Student: The target is Down syndrome cell adhesion molecule, isoform AK, from the fruit fly Drosophila melanogaster, perhaps only one domain of it. The binder is a nanobody. What does the site look like?
Target: GASGSVPPSIAPFSFGDDPVNTGENAGVQCMVQKGDVPITIKWTLNSRPIINGEEGITILKLSPKTSVLNIAAVEQDHRGVFKCIAENKAGSSFTTSELKVN
Starting nanobody: QVQLQESGGGLVQAGGSLRLSCAASGTISRIDDVGWYRQAPGKERELVASITGGGNTIYADSVKGRFTISRDNAKNTVYLQMNSLKPEDTAVYYCAVTEPPTPGSPNGRIYWGQGTQVTVSS

Tutor: Numbering runs straight along each chain. The target offers strand residues Lys42, Lys83, Ile85, Glu87 and Ser92 to Thr95, plus loop residues Pro8 to Ile10, Pro12 and Asn46 to Pro49. So there is a greasy area around Ile85 and Phe94, with charges and polar groups nearby. The nanobody covers it mostly with CDR3, while Asp33 in CDR1 pairs with the target's Lys83. Every structure and every effect on binding here comes from a prediction model's scoring of the interface, not from an experiment.

Student: The first candidate has two CDR3 swaps, Glu99 to Ile and Ile110 to Trp. Glu99 only grazes the target's Phe94. Ile110 packs against Ile85, Ser92 and Phe94, and shares a backbone hydrogen bond with Ser92. How does it do?

Tutor: It ranks far worse than the starting design, which remains the current lead. The model finds no dependable pose, so no new contacts can be read. Trp is much larger than Ile and may not fit the same space.

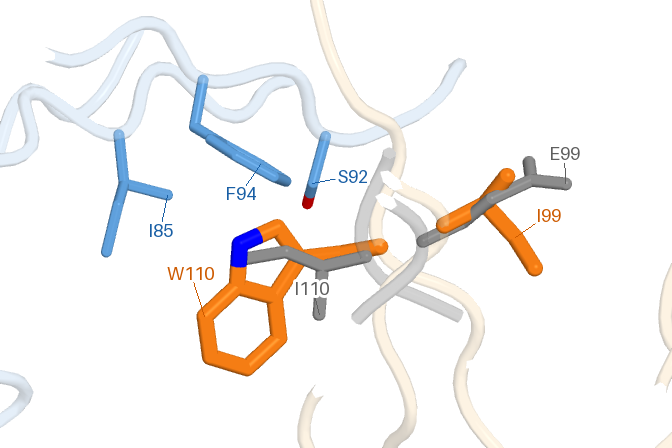
Close-up of Ile110 to Trp and Glu99 to Ile, with the old side chains gray, the new ones orange, and the target's Ile85, Ser92 and Phe94 blue. Each close-up shows one of several predicted models, with close polar atoms joined by dashes; the text counts only contacts that most of the models share.

Student: Next, Thr52 to Val in CDR2 with Asn107 to His in CDR3. Thr52 lightly touches the target's Ser47. Asn107 packs on Ile10, and its side chain hydrogen-bonds to that residue's backbone.

Tutor: This candidate is predicted to bind far more weakly, and the lead stays put. Its placement is too uncertain to show what His107 does. The bulkier His ring may not sit where Asn did.

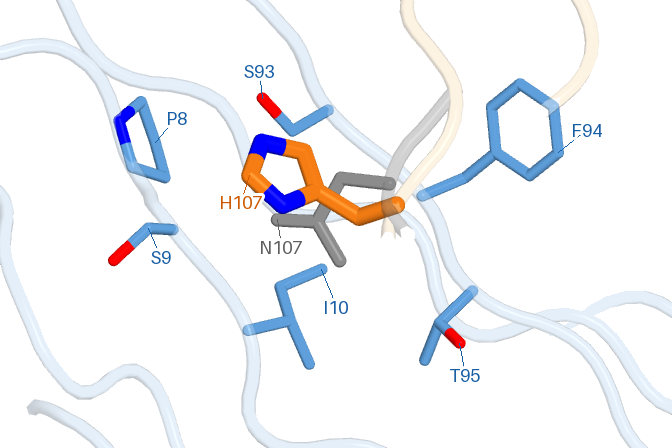
Close-up of Asn107 to His, with the target's Pro8, Ser9, Ile10, Ser93, Phe94 and Thr95.

Student: What about Ile58 to Asn in CDR2, with Pro100 to Tyr and Pro106 to Arg in CDR3? Ile58 packs on the target's Ser47 and Arg48, Pro100 brushes Phe94, and Pro106 packs on Pro12 while its backbone hydrogen-bonds to Thr95.

Tutor: The trio scores below the current lead, which is kept. Arg106 holds both of the old contacts, but Asn58 and Tyr100 find no steady partner, and the unchanged Asp33 loses Ser47 and Lys83. Polar Asn is probably a poorer packing residue than Ile, though the three swaps can't be separated.

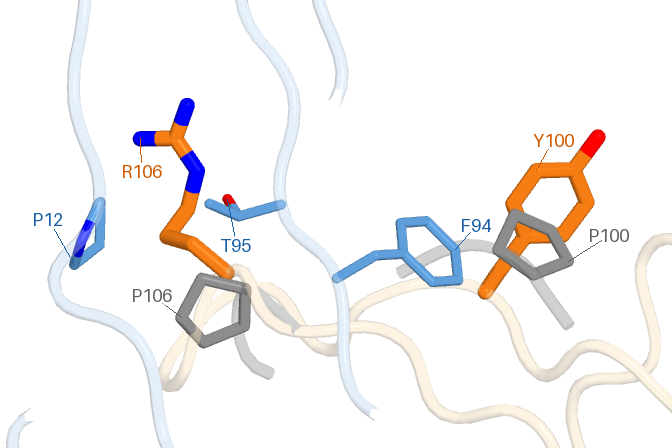
Close-up of Pro106 to Arg and Pro100 to Tyr, with the target's Pro12, Phe94 and Thr95.

Student: Now Ile58 to Val, a smaller greasy residue, with Pro101 to Asn in CDR3. Pro101 packs on the target's Phe94.

Tutor: Predicted binding is about the same, so the lead doesn't change. Val58 keeps Arg48 but not Ser47, and Asn101 trades Phe94 for a hydrogen bond to Thr96. Those losses and gains may roughly cancel.

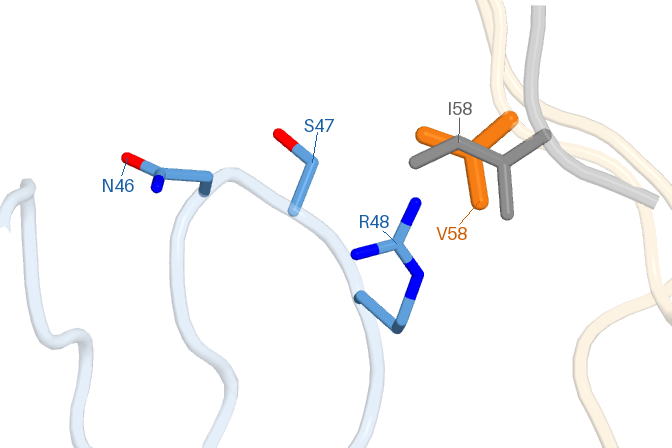
Close-up of Ile58 to Val, with the target's Asn46, Ser47 and Arg48.

Student: The next pair is in CDR3: Gly108 to Asp and Ile110 to Val. Gly108 shares a backbone hydrogen bond with the target's Phe94.

Tutor: That candidate is a far poorer predicted binder, and it is dropped. With no reliable pose, there are no contacts to compare. Asp puts a charged side chain where Gly had none, which may disturb the fit beside Phe94.

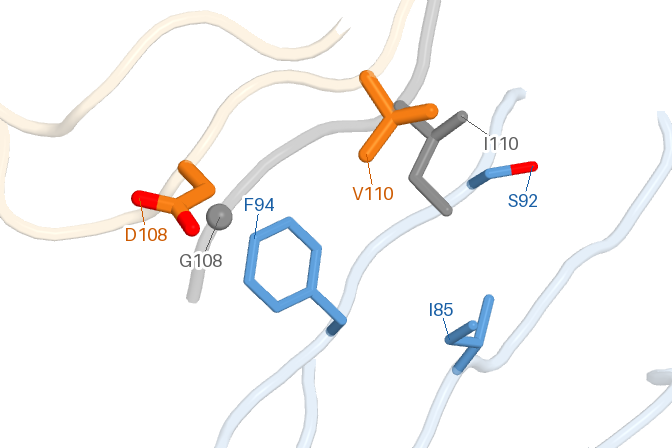
Close-up of Ile110 to Val and Gly108 to Asp, laid onto the earlier design's pose, with the target's Ile85, Ser92 and Phe94.

Student: And Asn107 to Asp with Arg109 to Ile, again in CDR3? The Arg109 side chain hydrogen-bonds to the backbone of the target's Ser92.

Tutor: Together they are predicted to diminish binding severely, so neither is kept. The model can't place the variant with confidence. One possible factor is that Asp107 brings a negative charge up to greasy Ile10.

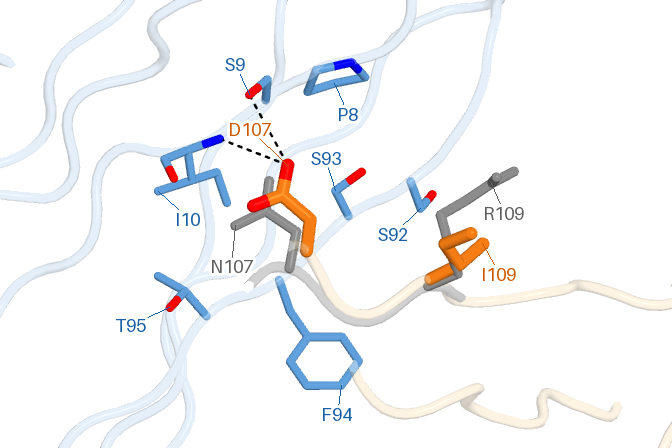
Close-up of Asn107 to Asp and Arg109 to Ile, with the target's Pro8, Ser9, Ile10, Ser92, Ser93, Phe94 and Thr95.

Student: Three CDR3 swaps come next: Thr98 to Val, Asn107 to Ser and Gly108 to Met. Thr98 packs on the target's Phe94.

Tutor: The candidate scores far below the lead, which stands. Again no trustworthy pose emerges. Ser is shorter than Asn, so it may not reach Ile10 as well.

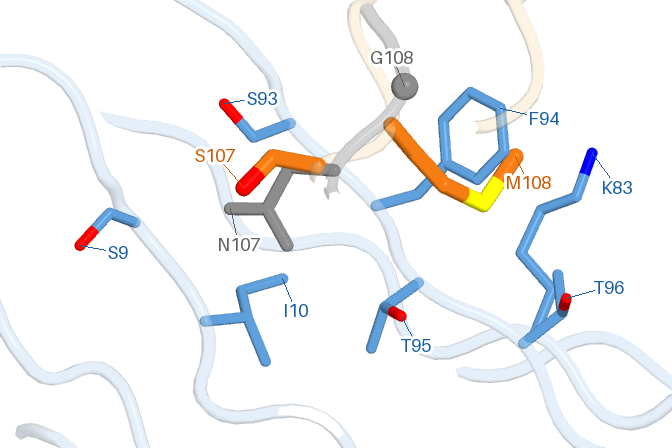
Close-up of Gly108 to Met and Asn107 to Ser, laid onto the earlier design's pose, with the target's Ser9, Ile10, Lys83, Ser93, Phe94, Thr95 and Thr96.

Student: Then Thr57 to Ile in CDR2, with Thr98 to Lys and Pro100 to Ala in CDR3. Thr57 has no steady contact with the target.

Tutor: It ranks far worse, and the lead is unchanged. The predicted arrangement is too unsure to read. Long, charged Lys98 may suit the greasy Phe94 poorly.

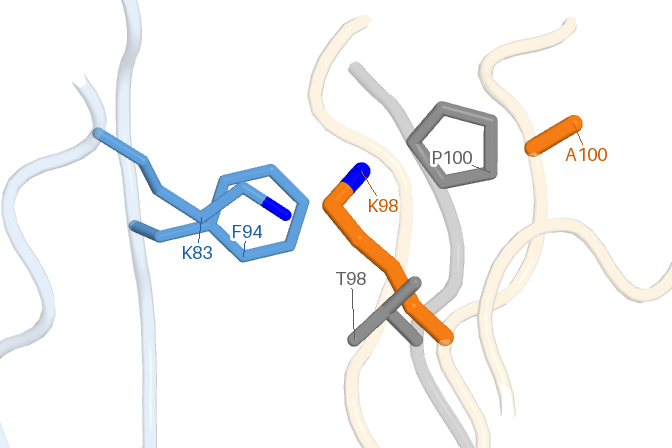
Close-up of Thr98 to Lys and Pro100 to Ala, laid onto the earlier design's pose, with the target's Lys83 and Phe94.

Student: Next is Asp33 to Asn in CDR1, with Glu99 to Phe and Asn107 to Trp in CDR3. Asp33 hydrogen-bonds to the target's Ser47 and forms a salt bridge with Lys83.

Tutor: Predicted binding drops a long way, so the set is discarded. No contacts can be trusted. Asn33 has no charge, so it can't keep the salt bridge to Lys83, which may be part of the cost.

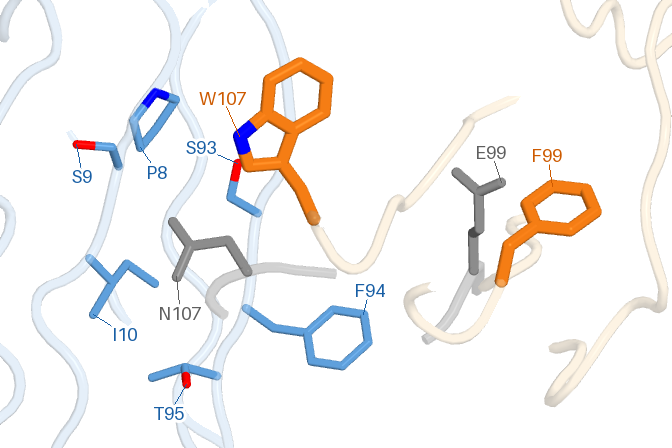
Close-up of Asn107 to Trp and Glu99 to Phe, laid onto the earlier design's pose, with the target's Pro8, Ser9, Ile10, Ser93, Phe94 and Thr95.

Student: Does Phe at 33 fare any differently, alongside Gly108 to Arg and Ile110 to Val? These touch the target's Ser47 and Lys83, Phe94, and the Ile85 area respectively.

Tutor: No, this candidate is also predicted to bind far more weakly, and the lead holds. The pose is unreliable. Phe33 is uncharged too, so the pairing with Lys83 is again unavailable.

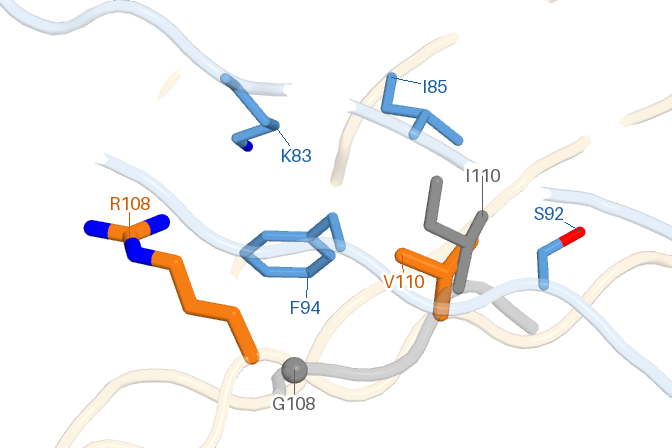
Close-up of Ile110 to Val and Gly108 to Arg, laid onto the earlier design's pose, with the target's Lys83, Ile85, Ser92 and Phe94.

Student: Here is a gentler-looking CDR3 set: Gly108 to Ser, Arg109 to Thr and Ile110 to Leu. The old residues contact the target's Phe94, Ser92, and Ile85 with its neighbors.

Tutor: It is a far poorer predicted binder, and nothing carries over. Without a dependable pose, the contacts don't show which swap matters. Leu is about as large and greasy as Ile, so bulk alone is no obvious explanation there.

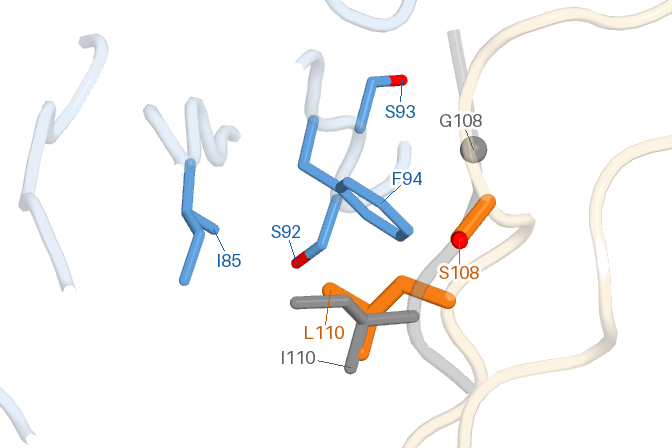
Close-up of Ile110 to Leu and Gly108 to Ser, laid onto the earlier design's pose, with the target's Ile85, Ser92, Ser93 and Phe94.

Student: Then Thr98 to Tyr, Glu99 to Trp and Asn107 to Gln, all in CDR3. The first two residues lie by the target's Phe94, the third on Ile10.

Tutor: The candidate scores far below the lead, which remains in place. The model commits to no clear arrangement. Two large aromatic rings may crowd the area around Phe94.

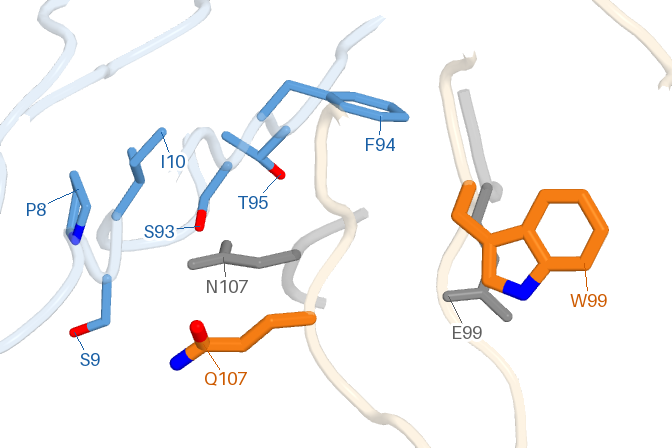
Close-up of Asn107 to Gln and Glu99 to Trp, laid onto the earlier design's pose, with the target's Pro8, Ser9, Ile10, Ser93, Phe94 and Thr95.

Student: What of Asp33 to Gly, Pro101 to Leu and Gly108 to Ser? Asp33 holds the target's Ser47 and Lys83, while the other two meet Phe94.

Tutor: It ranks far worse and is set aside. No new contacts can be read with confidence. Gly33 has no side chain to pair with Lys83, a plausible part of the loss.

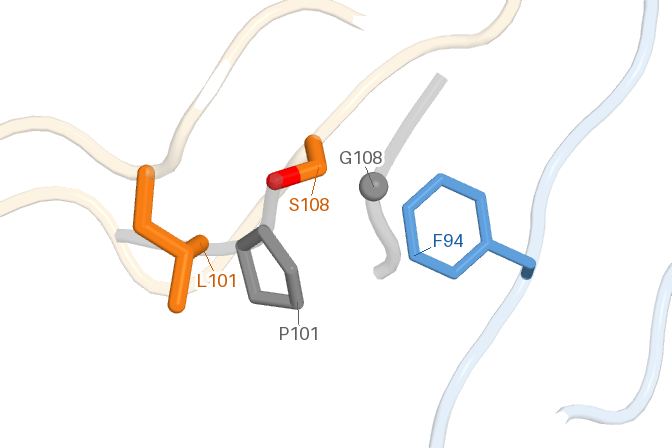
Close-up of Pro101 to Leu and Gly108 to Ser, laid onto the earlier design's pose, with the target's Phe94.

Student: Next come Asp33 to Glu, Ile58 to Val and Pro106 to Thr. The old residues touch the target's Ser47 and Lys83, Ser47 and Arg48, and Pro12 and Thr95.

Tutor: This one ranks better and becomes the current lead, with all three swaps carried forward. Every listed contact at these positions survives, including Glu33's salt bridge to Lys83. Glu keeps Asp's negative charge, which fits that, but the contacts don't explain the gain itself.

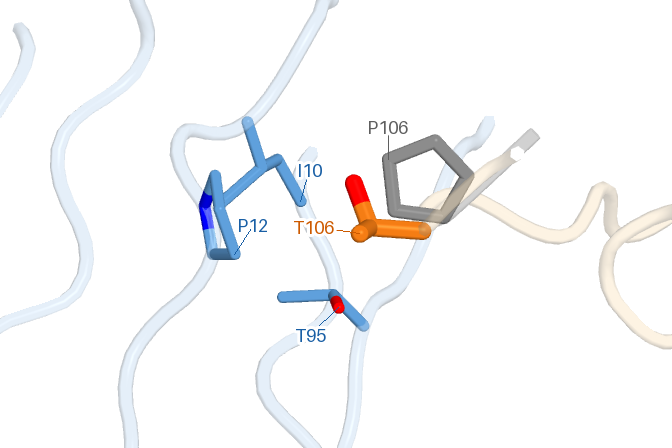
Close-up of Pro106 to Thr, with the target's Ile10, Pro12 and Thr95.

Student: From that lead, Glu33 goes back to Asp, and Gly108 becomes Leu. Glu33 holds the target's Ser47 and Lys83, and Gly108 bonds to Phe94 through its backbone.

Tutor: The pair is predicted to diminish binding greatly, so Glu33 and Gly108 stay. The pose can't be relied on. Asp33 served in the starting design, so bulky Leu108 is the likelier problem, though that isn't isolated.

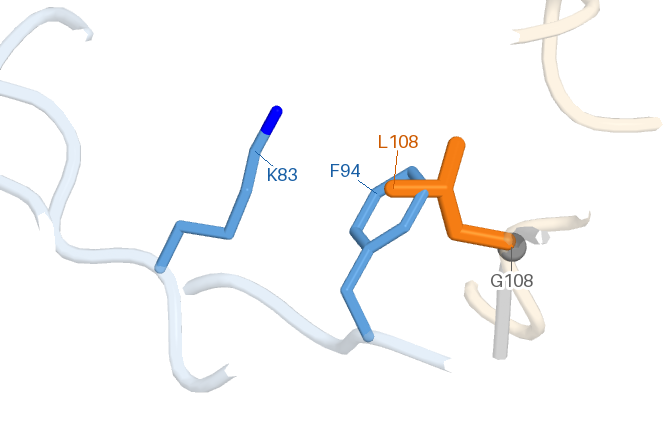
Close-up of Gly108 to Leu, laid onto the earlier design's pose, with the target's Lys83 and Phe94.

Student: Then Glu33 to Tyr, Gly108 to Ala and Arg109 to Tyr. Those positions meet the target's Ser47 and Lys83, Phe94, and Ser92.

Tutor: The result is a far poorer predicted binder, and the lead is retained. Contacts are again unreadable. Tyr33 is normally uncharged, so it can't replace Glu33's salt bridge.

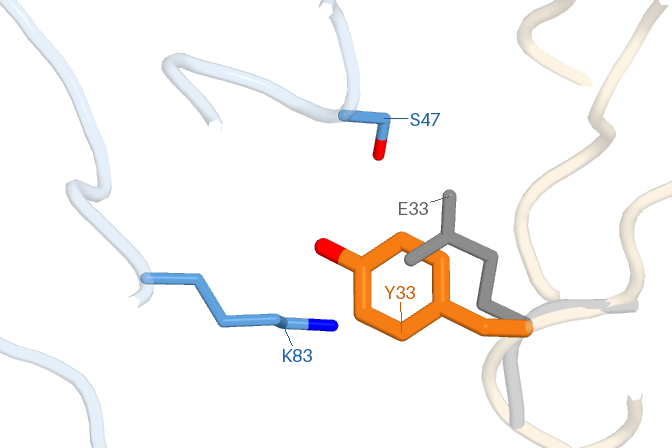
Close-up of Glu33 to Tyr, laid onto the earlier design's pose, with the target's Ser47 and Lys83.

Student: Now Val34 to Asn in CDR1 with Thr98 to Gly in CDR3. Val34 has no steady contact with the target, and Thr98 packs on Phe94.

Tutor: It scores above the lead and replaces it, carrying both swaps forward. Asn34 still touches nothing steadily, and Gly98 merely skims Phe94. Elsewhere, the binder's Asp32 gains a salt bridge with Lys83 and packs on Phe94, while Pro101 loses Phe94 and Arg109 loses its bond to Ser92. The new pairing of opposite charges may outweigh those losses.

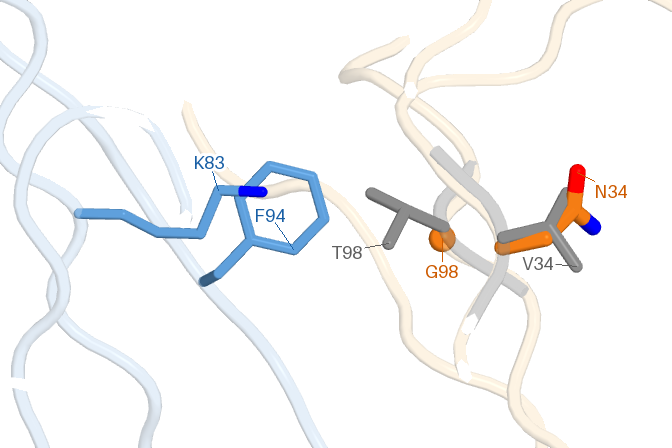
Close-up of Thr98 to Gly and Val34 to Asn, with the target's Lys83 and Phe94.

Student: Another candidate has Ser50 to Asp and Tyr59 to Phe in CDR2, plus Ile110 to Ala in CDR3. Ser50 lightly touches the target's Ser47, Tyr59 touches Arg48, and Ile110 packs on Ile85, Ser92 and Phe94.

Tutor: It is predicted to bind far more weakly, and the lead survives. No firm pose supports a contact list. Small Ala110 offers less greasy surface to Ile85 and Phe94, which may contribute.

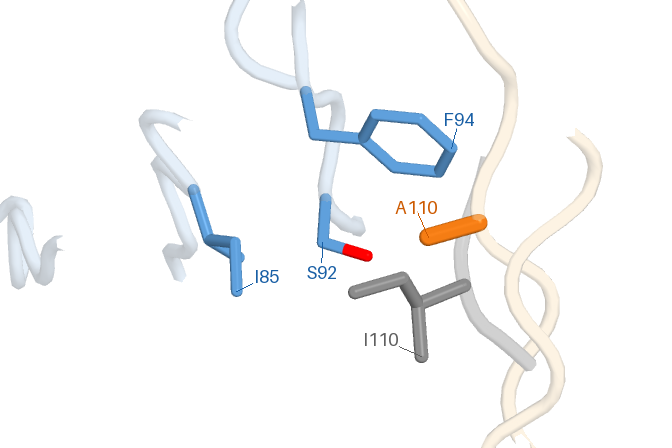
Close-up of Ile110 to Ala, with the target's Ile85, Ser92 and Phe94.

Student: Which design is best overall?

Tutor: The one with Glu33, Asn34, Val58, Gly98 and Thr106, which ranks better than the start.
Final nanobody: QVQLQESGGGLVQAGGSLRLSCAASGTISRIDENGWYRQAPGKERELVASITGGGNTVYADSVKGRFTISRDNAKNTVYLQMNSLKPEDTAVYYCAVGEPPTPGSTNGRIYWGQGTQVTVSS

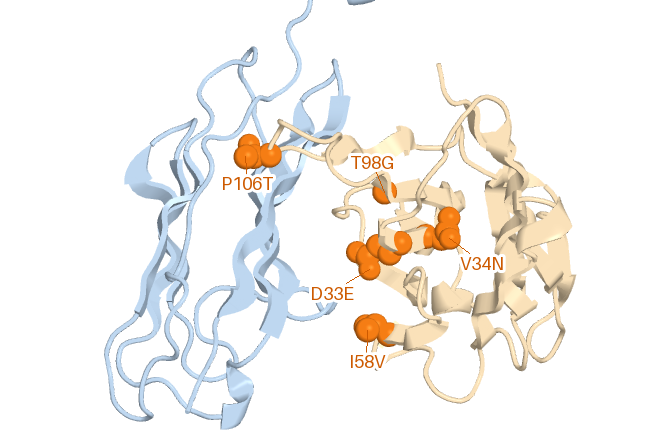
The whole final complex, with the target pale blue, the binder pale orange, and the side chains that differ from the start as orange spheres.

Student: So what does this target want from a binder?

Tutor: The predictions favor an acid at 33, facing Lys83 and Ser47: Asp and Glu both make those contacts, while every candidate with an uncharged residue there does far worse. Asp32 can add a second acid against Lys83. In CDR3, they favor keeping Asn107 on Ile10, Gly108 beside Phe94 and Ile110 against Ile85 and Phe94. Every candidate that changes any of these falls far behind, but always with other swaps, so no single position is proven essential.

Other places look more forgiving. Position 58 suits a greasy Ile or Val near Arg48, and Asn loses that contact. Position 106 keeps its contacts as Pro, Thr or Arg. Position 98 accepts Gly in the best design, whereas Val, Lys and Tyr appear only in failing combinations. Arg109 is unclear: replacing it accompanies large losses, yet the best design lacks its earlier bond to Ser92.

The framework also contributes, though no swap tests it: Glu44 pairs with Lys42, Arg45 with Glu87, Leu47 packs on Pro49, and Trp112 bonds to Ser92. The things to avoid, on these predictions, are losing the acid at 33, adding any side chain at 108, and resizing 110. One untested weak spot is the binder's Lys64, which sits close to the target's like-charged Arg48.